Substitutions in a minibinder against a plant acid phosphatase

The target was an acid phosphatase from Mesangiospermae, possibly a single domain of it.

Target sequence: MTTSSMASTTADNSQTTEPFSVLFVCLGNICRSPAAEGVFRHLVKERGLDSKFYIDSAGTINYHEGGPADPRMRAASKRRGVEITSISRPLRPSDFRDFDLILAMDKQNKGGIVH

Starting sequence of the 77-residue minibinder: DEERERRERVEEATPDEAVEAIARFLRRRAAAGASRRRRFQIYVYLEGPDPDDFEEDESAIEQFLERVRRVAERLLQ

Modelled complex:
């Protein structure tokens, strides 16, 4: 791996690219947090920073697990050039170890995160 | 050892306060003094439409998207 020419340590920064992990959380993970995820991802991509961030969203309940974001939110987002492609999932215990930053959409969502 | 594994202070914040807190956190992480062993929980209240109420206020969706965009832009400055 370190051979050689290819090692071209001059141009490759991959060894320094540990992404900053951001998780957006709302109740069902079909509206607020998917939109926040989509907008944030769009902006980091516009700035050429998408390799520096890992972005996801989750819900405090699993009622909608496996479903797409709300169609009205997706449509409004798309009108702004933002595609929401998230699929609803509940929070997992590993999220609290793996994510550097977790953002709640309201006070009720915070309660679910703390628990 | 460092068993007092840092529990980064987690605060409730308005969008503007959250941006500043996150910026401080990112600067610490970039300084390499911190490790990823820490848990970080910052609560940002972006207030947005409840799915059950979408049929009544499409403008709330637009306002939420604008608010999210502003917060994200400040985080990336």
């Amino acid at each position: 791996m370190t051979t050689s020419s290819m090692a071209s340590t001059t141009a490759d920064n991959s060894q320094t690219t540990e992404p900053f992990s951001v998780l957006f959380v709302c109740l069902g993970n079909i509206c607020r947090s998917p939109a926040a995820e989509g907008v944030f991802r769009h902006l980091v991509k516009e700035r050429g920073l998408d390799s520096k961030f890992y972005i996801d969203s989750a819900g405090t309940i699993n009622y909608h697990e496996g479903g797409p974001a709300d169609p009205r939110m997706r449509a409004a987002s798309k009108r702004r050039g933002v595609e929401i492609t998230s699929i609803s999932r509940p929070l997992r215990p590993s999220d609290f170890r793996d994510f550097d930053l977790i953002l709640a959409m309201d006070k009720q969502n915070k309660g679910g995160i703390v628990h | 050892d460092e068993e007092r594994e840092r529990r980064e202070r987690v605060e409730e914040a308005t969008p503007d306060e959250a941006v500043e807190a996150i910026a401080r956190f990112l600067r610490r992480r970039a300084a390499a003094g911190a490790s990823r062993r820490r848990r970080f929980q910052i609560y940002v209240y972006l207030e947005g439409p409840d799915p059950d109420d979408f049929e009544e206020d499409e403008s709330a969706i637009e306002q939420f998207l604008e608010r999210v965009r502003r917060v994200a832009e400040r985080l990336l400055q």

All structures and binding outcomes described here were computed, and none was measured in an experiment.

The first design carried R24A and was about level by the score with the starting sequence, which remained the reference, the design on which each new substitution was made and judged. Binder Arg24, in the first helix, had no lasting contact with the target, and neither did the alanine.

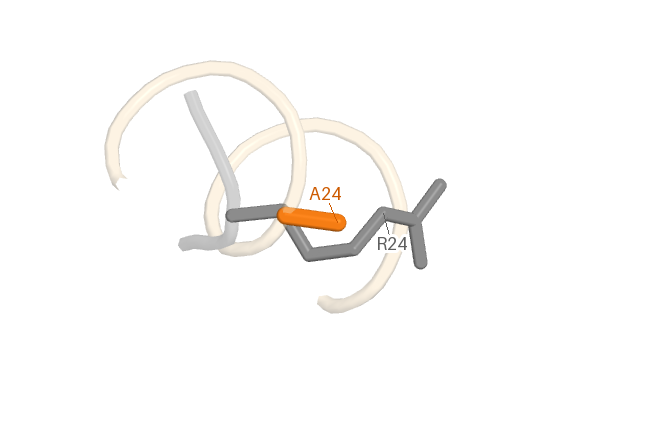
The R24A site, with the old side chain in gray and the new one in orange; target residues, blue in close-ups, are too distant to appear here. These views use one predicted model apiece and draw its polar contacts as dashes; the text goes by what most predictions agree on, which may be fewer bonds.

L65F was predicted to strengthen binding, and this design became the reference. In the binder's second helix, Leu65 had rested against target Met73, Ala76 and Arg80. Phenylalanine kept Met73 and Arg80, exchanged Ala76 for Ser77 and reached target Val39. The larger ring probably filled the space between these target helices more completely.

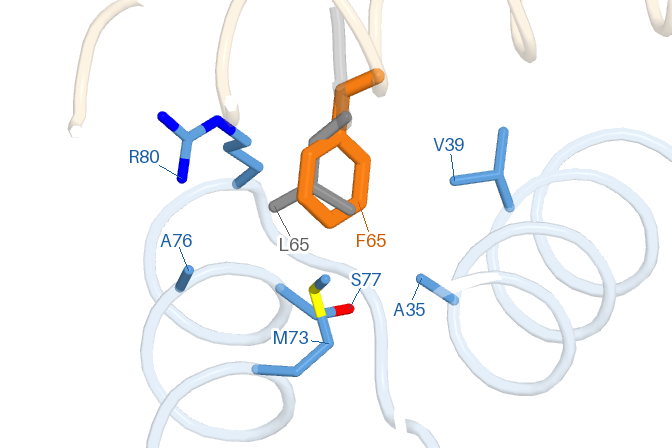
L65F among target Ala35, Val39, Met73, Ala76, Ser77 and Arg80.

With E11R, the design was inferior by the score and was set aside. Binder Glu11, in a loop, had lain against target Lys110, whereas arginine found no steady partner. A positive side chain may have been unwelcome near that lysine, although a backbone hydrogen bond between binder Val44 and target Ile102 was also lost.

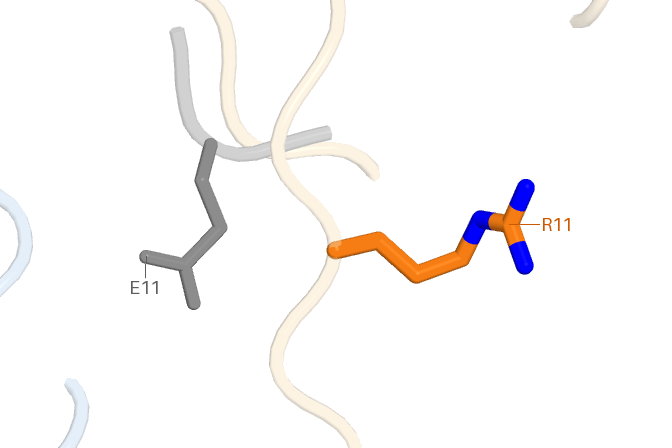
E11R, with the old binder superimposed on the new pose and no target residue near enough to draw.

D50E was predicted to weaken binding and was not kept. The binder's loop residue Asp50 had formed a salt bridge with target Arg32 while lying close to the like charge of target Asp106. Glutamate lost the bridge but stayed near Asp106. Its extra methylene apparently moved the carboxylate away from the attraction without relieving the repulsion.

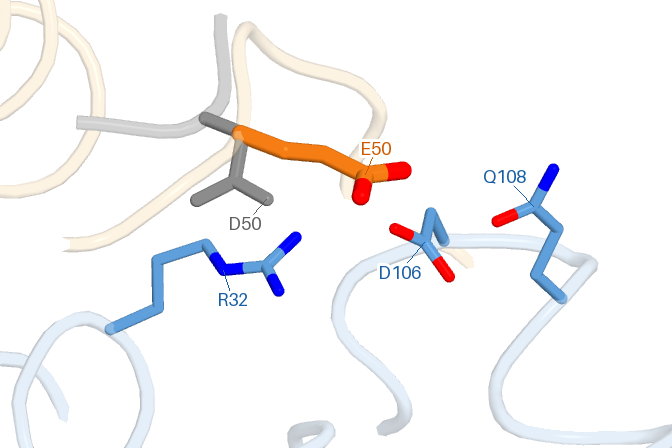
D50E beside target Arg32, Asp106 and Gln108.

The design bearing Q41K was superior by the score and took over as the reference. On the binder's second strand, Gln41 had touched target Phe96 and hydrogen-bonded to the backbone of Phe96 and Phe99. Lysine instead bonded to the backbone of target Arg97 and formed a salt bridge with target Asp100. An ammonium group can serve a carbonyl and a carboxylate together, which plausibly accounted for the gain.

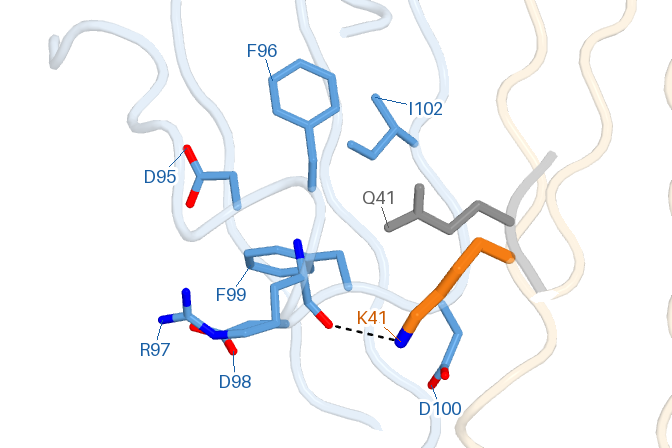
Q41K with target Phe96, Arg97, Phe99, Asp100 and their neighbors.

P51D gave a design that was far inferior by the score, and it was dropped. Binder Pro51, in a loop, had leaned on target Arg32, while aspartate met target Ile30 instead. The binder shifted, and target Asp100 lost its salt bridge to binder Lys41 and its backbone hydrogen bond to binder Ile42. The rigidity of proline may have held the loop in a shape that supported the nearby strand.

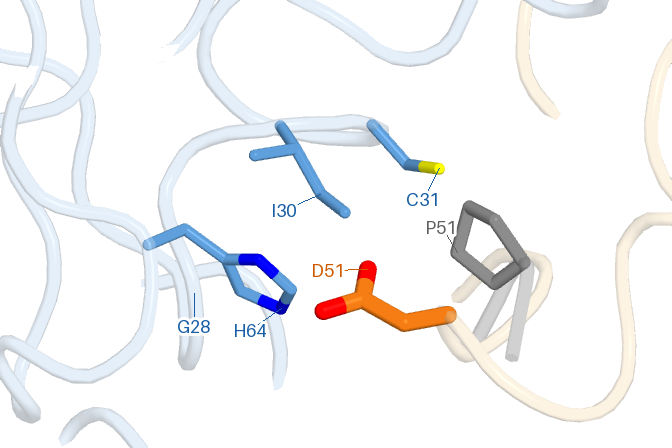
P51D near target Gly28, Ile30, Cys31 and His64, with the old binder overlaid on the new pose.

E2L was predicted to weaken binding greatly and was discarded. Glu2, in a loop at the binder's amino terminus, had made no stable contact, and leucine settled against target Phe96. Such a nonpolar pairing would ordinarily be favorable, so the contacts did not explain the result.

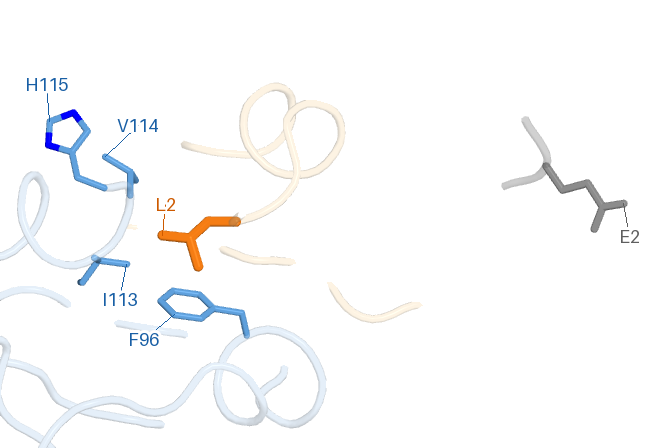
E2L near target Phe96, Ile113, Val114 and His115, with the old binder overlaid on the new pose.

The combination E11P+L46K+F54L was far inferior by the score and left the reference unchanged. All three sites lay in binder loops. Leu46 had touched target Leu103 and shared a backbone hydrogen bond with target Ala104, but lysine only grazed target Arg32. Position 11 was free of the target before and after, and Leu54 gained a backbone hydrogen bond to target Arg72. The pose moved, taking binder Leu26 and Arg29 off target Phe20. Losing the anchor at position 46 was a plausible cause, though no substitution was tested alone.

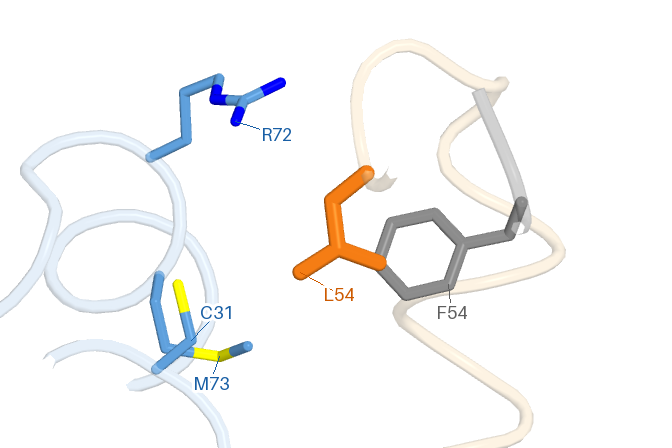
F54L near target Cys31, Arg72 and Met73, with the old binder overlaid on the new pose.

A13D was inferior by the score and was not carried forward. Neither alanine nor aspartate at this binder loop position engaged the target steadily. Some contacts appeared elsewhere, including binder Val44 against target Leu101, but they offered no reason for the decline.

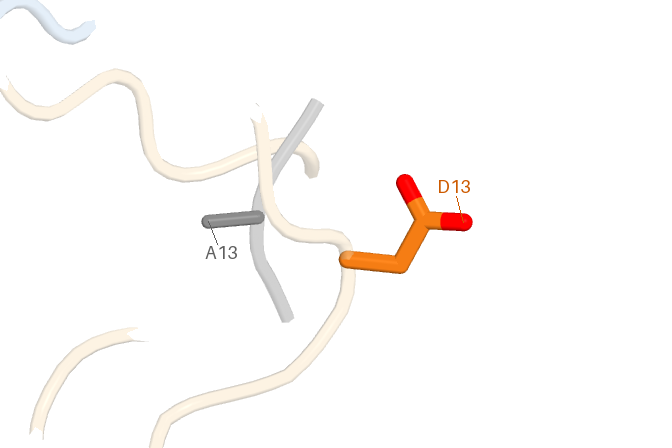
The A13D site, with no target residue within drawing distance.

For G48F, the prediction was much weaker binding, and the reference stood. Gly48, in a binder loop, had no regular partner. Phenylalanine made a main-chain hydrogen bond with target Met105, but the pose changed and binder Lys41 and Ile42 lost their bonds to target Asp100. Glycine allows backbone angles that other residues resist, and the loop may have needed that freedom.

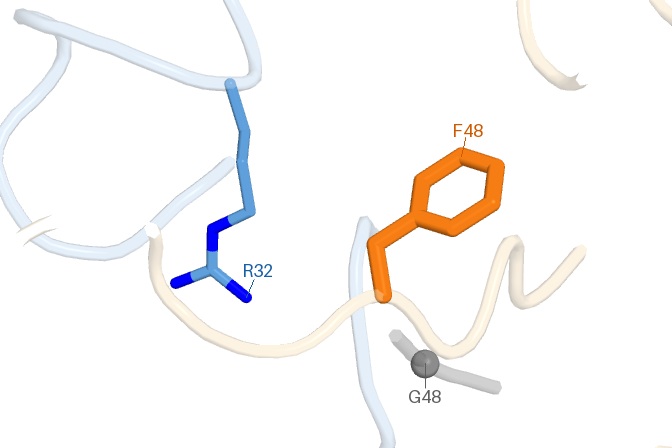
G48F beside target Arg32.

The R37I design was far inferior by the score and was rejected. Binder Arg37, in a loop ahead of the second strand, had only brushed target Thr17, and isoleucine made no steady contact. Farther along, binder Lys41 lost its bonds to target Arg97 and Asp100, and binder Ile42 its backbone bond to Asp100. The cost therefore seemed indirect, arising where the strand began to pair with the target.

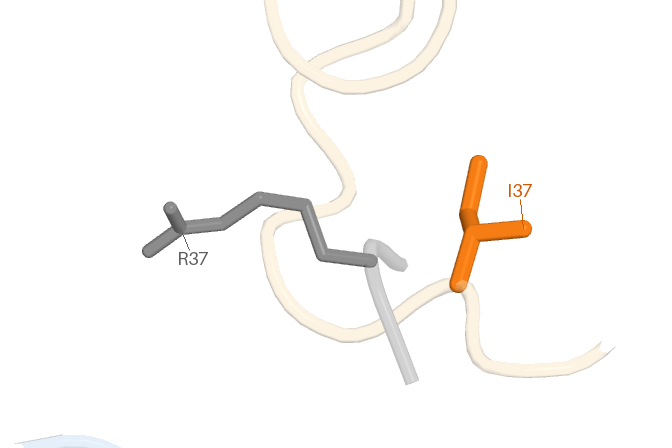
R37I, with the old binder superimposed on the new pose and no target residue close enough to show.

L75M was predicted to weaken binding sharply and was not retained. Near the end of the binder's second helix, Leu75 had nestled among target Phe20, Phe40 and Leu101. Methionine kept Phe40 and reached target Leu103 but gave up the others. The binder shifted, and its Leu26 and Arg29 also left target Phe20. This hydrophobic patch appeared to prefer a compact, branched side chain to a longer, flexible one.

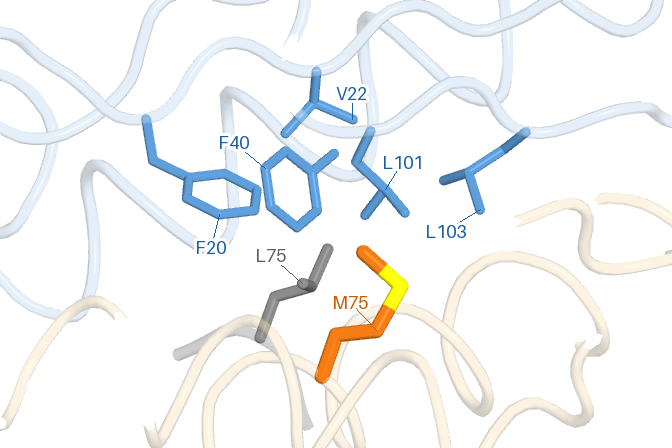
L75M among target Phe20, Val22, Phe40, Leu101 and Leu103.

I42S+L75E+L76K was far inferior by the score and was abandoned. In the reference, binder Ile42 had lain against target Leu101 while its backbone paired with target Asp100 and Ile102. On the binder's second helix, Leu75 had covered target Phe20, Phe40 and Leu101, and Leu76 had covered target Phe40, Leu43, Arg47 and Phe53. The variant could not be placed reliably on the target, so its contacts were unknown. Polar and charged side chains probably suited this largely nonpolar surface poorly, but their separate effects could not be resolved.

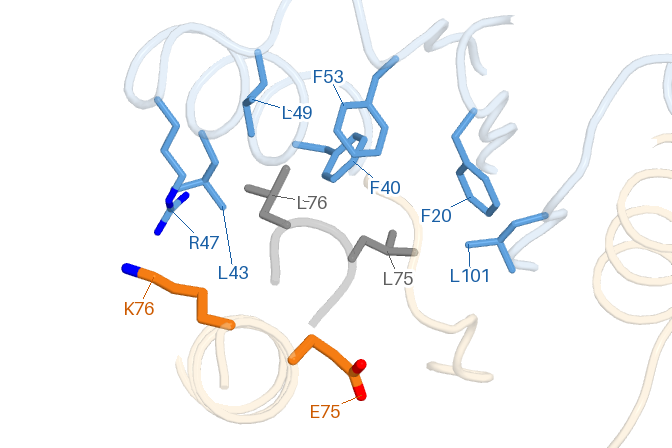
L75E+L76K laid onto the earlier design's pose, near target Phe20, Phe40, Leu43, Arg47, Phe53 and Leu101.

R7W+E11D+L75I was predicted to strengthen binding, and all three substitutions passed into the reference. On the binder's first strand, Arg7 had scarcely reached target Phe96 and His115, whereas tryptophan lay against target Phe96 and Ile102 and hydrogen-bonded to the Phe96 backbone. Binder Ile75 kept the partners of leucine and added target Val22, consistent with a preference for branched side chains there. Position 11 had no steady contact in either form. Better nonpolar packing was a reasonable explanation, although the gain could not be assigned to any one substitution.

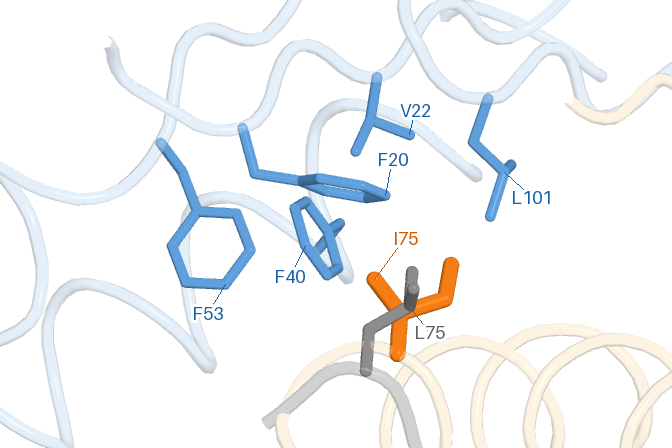
L75I among target Phe20, Val22, Phe40, Phe53 and Leu101.

D11A+F64M+E73F left predicted binding essentially unchanged, and the reference was retained. Binder position 11 again had no stable partner. In the second helix, Met64 preserved the contacts of Phe64 with target Arg32 and Met105 and added target Met73. Binder Phe73 exchanged the salt bridge between Glu73 and target Arg47 for packing against target Leu43 and Arg47. The substitutions may each have been neutral, or their effects may have canceled.

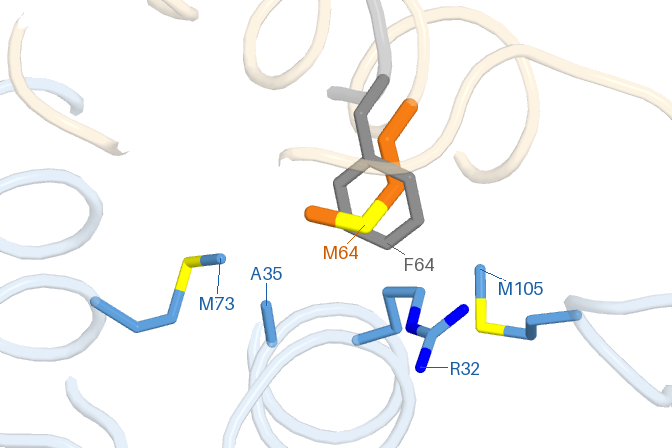
F64M among target Arg32, Ala35, Met73 and Met105.

A13D, now made on the newer reference, was again inferior by the score and was not adopted. The binder's loop residue still had no steady target contact in either form. Elsewhere, binder Tyr43 and Tyr45 gained contacts, but binder Lys41 lost its salt bridge to target Asp100 and binder Ile75 parted from target Val22. The repeated result suggested an indirect cost, perhaps through the shape of the loop.

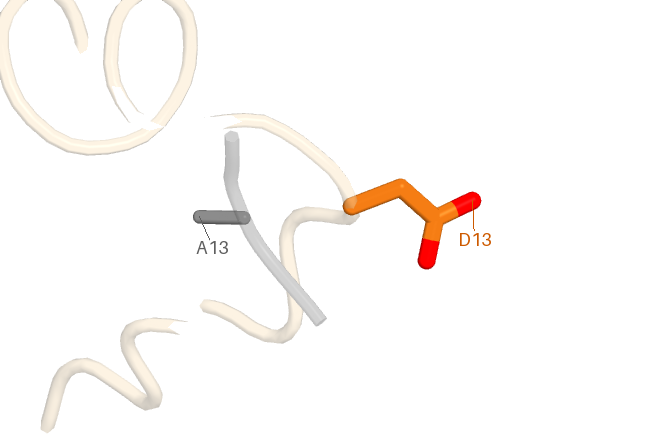
A13D, with no target residue near enough to be drawn.

The best design overall thus carried R7W+E11D+Q41K+L65F+L75I. It was far superior to the starting design by the score, and its interface was predicted with confidence.

Its sequence: DEERERWERVDEATPDEAVEAIARFLRRRAAAGASRRRRFKIYVYLEGPDPDDFEEDESAIEQFFERVRRVAERILQ

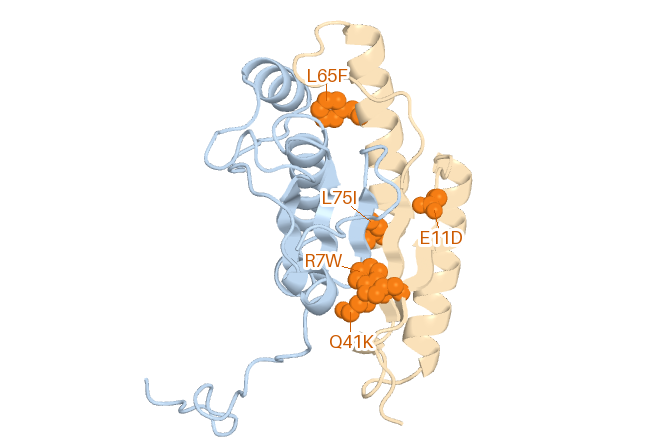
The whole final complex, with the target in pale blue, the binder in pale orange and the side chains that differ from the start as orange spheres.

Against this target, the predictions favored a binder with a paired strand and a nonpolar helical face. The backbone of binder Ile42, Val44 and Leu46 bonded to target Asp100, Ile102 and Ala104, and lysine was preferred at position 41, where it could reach Asp100. Nearby, binder Trp7 covered target Phe96 and Ile102, though it was never tested alone. On the second helix, the favored residues were an aromatic ring at 65, a branched hydrophobic side chain at 75, and leucine retained at 76 against target Phe40 and its neighbors. The first helix covered target Phe20 with Phe25, Leu26 and Arg29. Acidic binder residues at 53, 56, 58 and 62 paired with the basic surface formed by target Arg32, Arg72, Arg79 and Arg80, and the shorter aspartate was preferred to glutamate at binder position 50.

The predictions disfavored methionine at binder position 75, combinations that put polar or charged residues at 42, 46, 75 and 76, and the replacements tried for loop residues Arg37, Gly48 and Pro51, each of which cost the bonds from Lys41 and Ile42 to target Asp100. They also disfavored leucine at 2, arginine at 11 and aspartate at 13, so a binder position with little or no target contact was not necessarily free to change.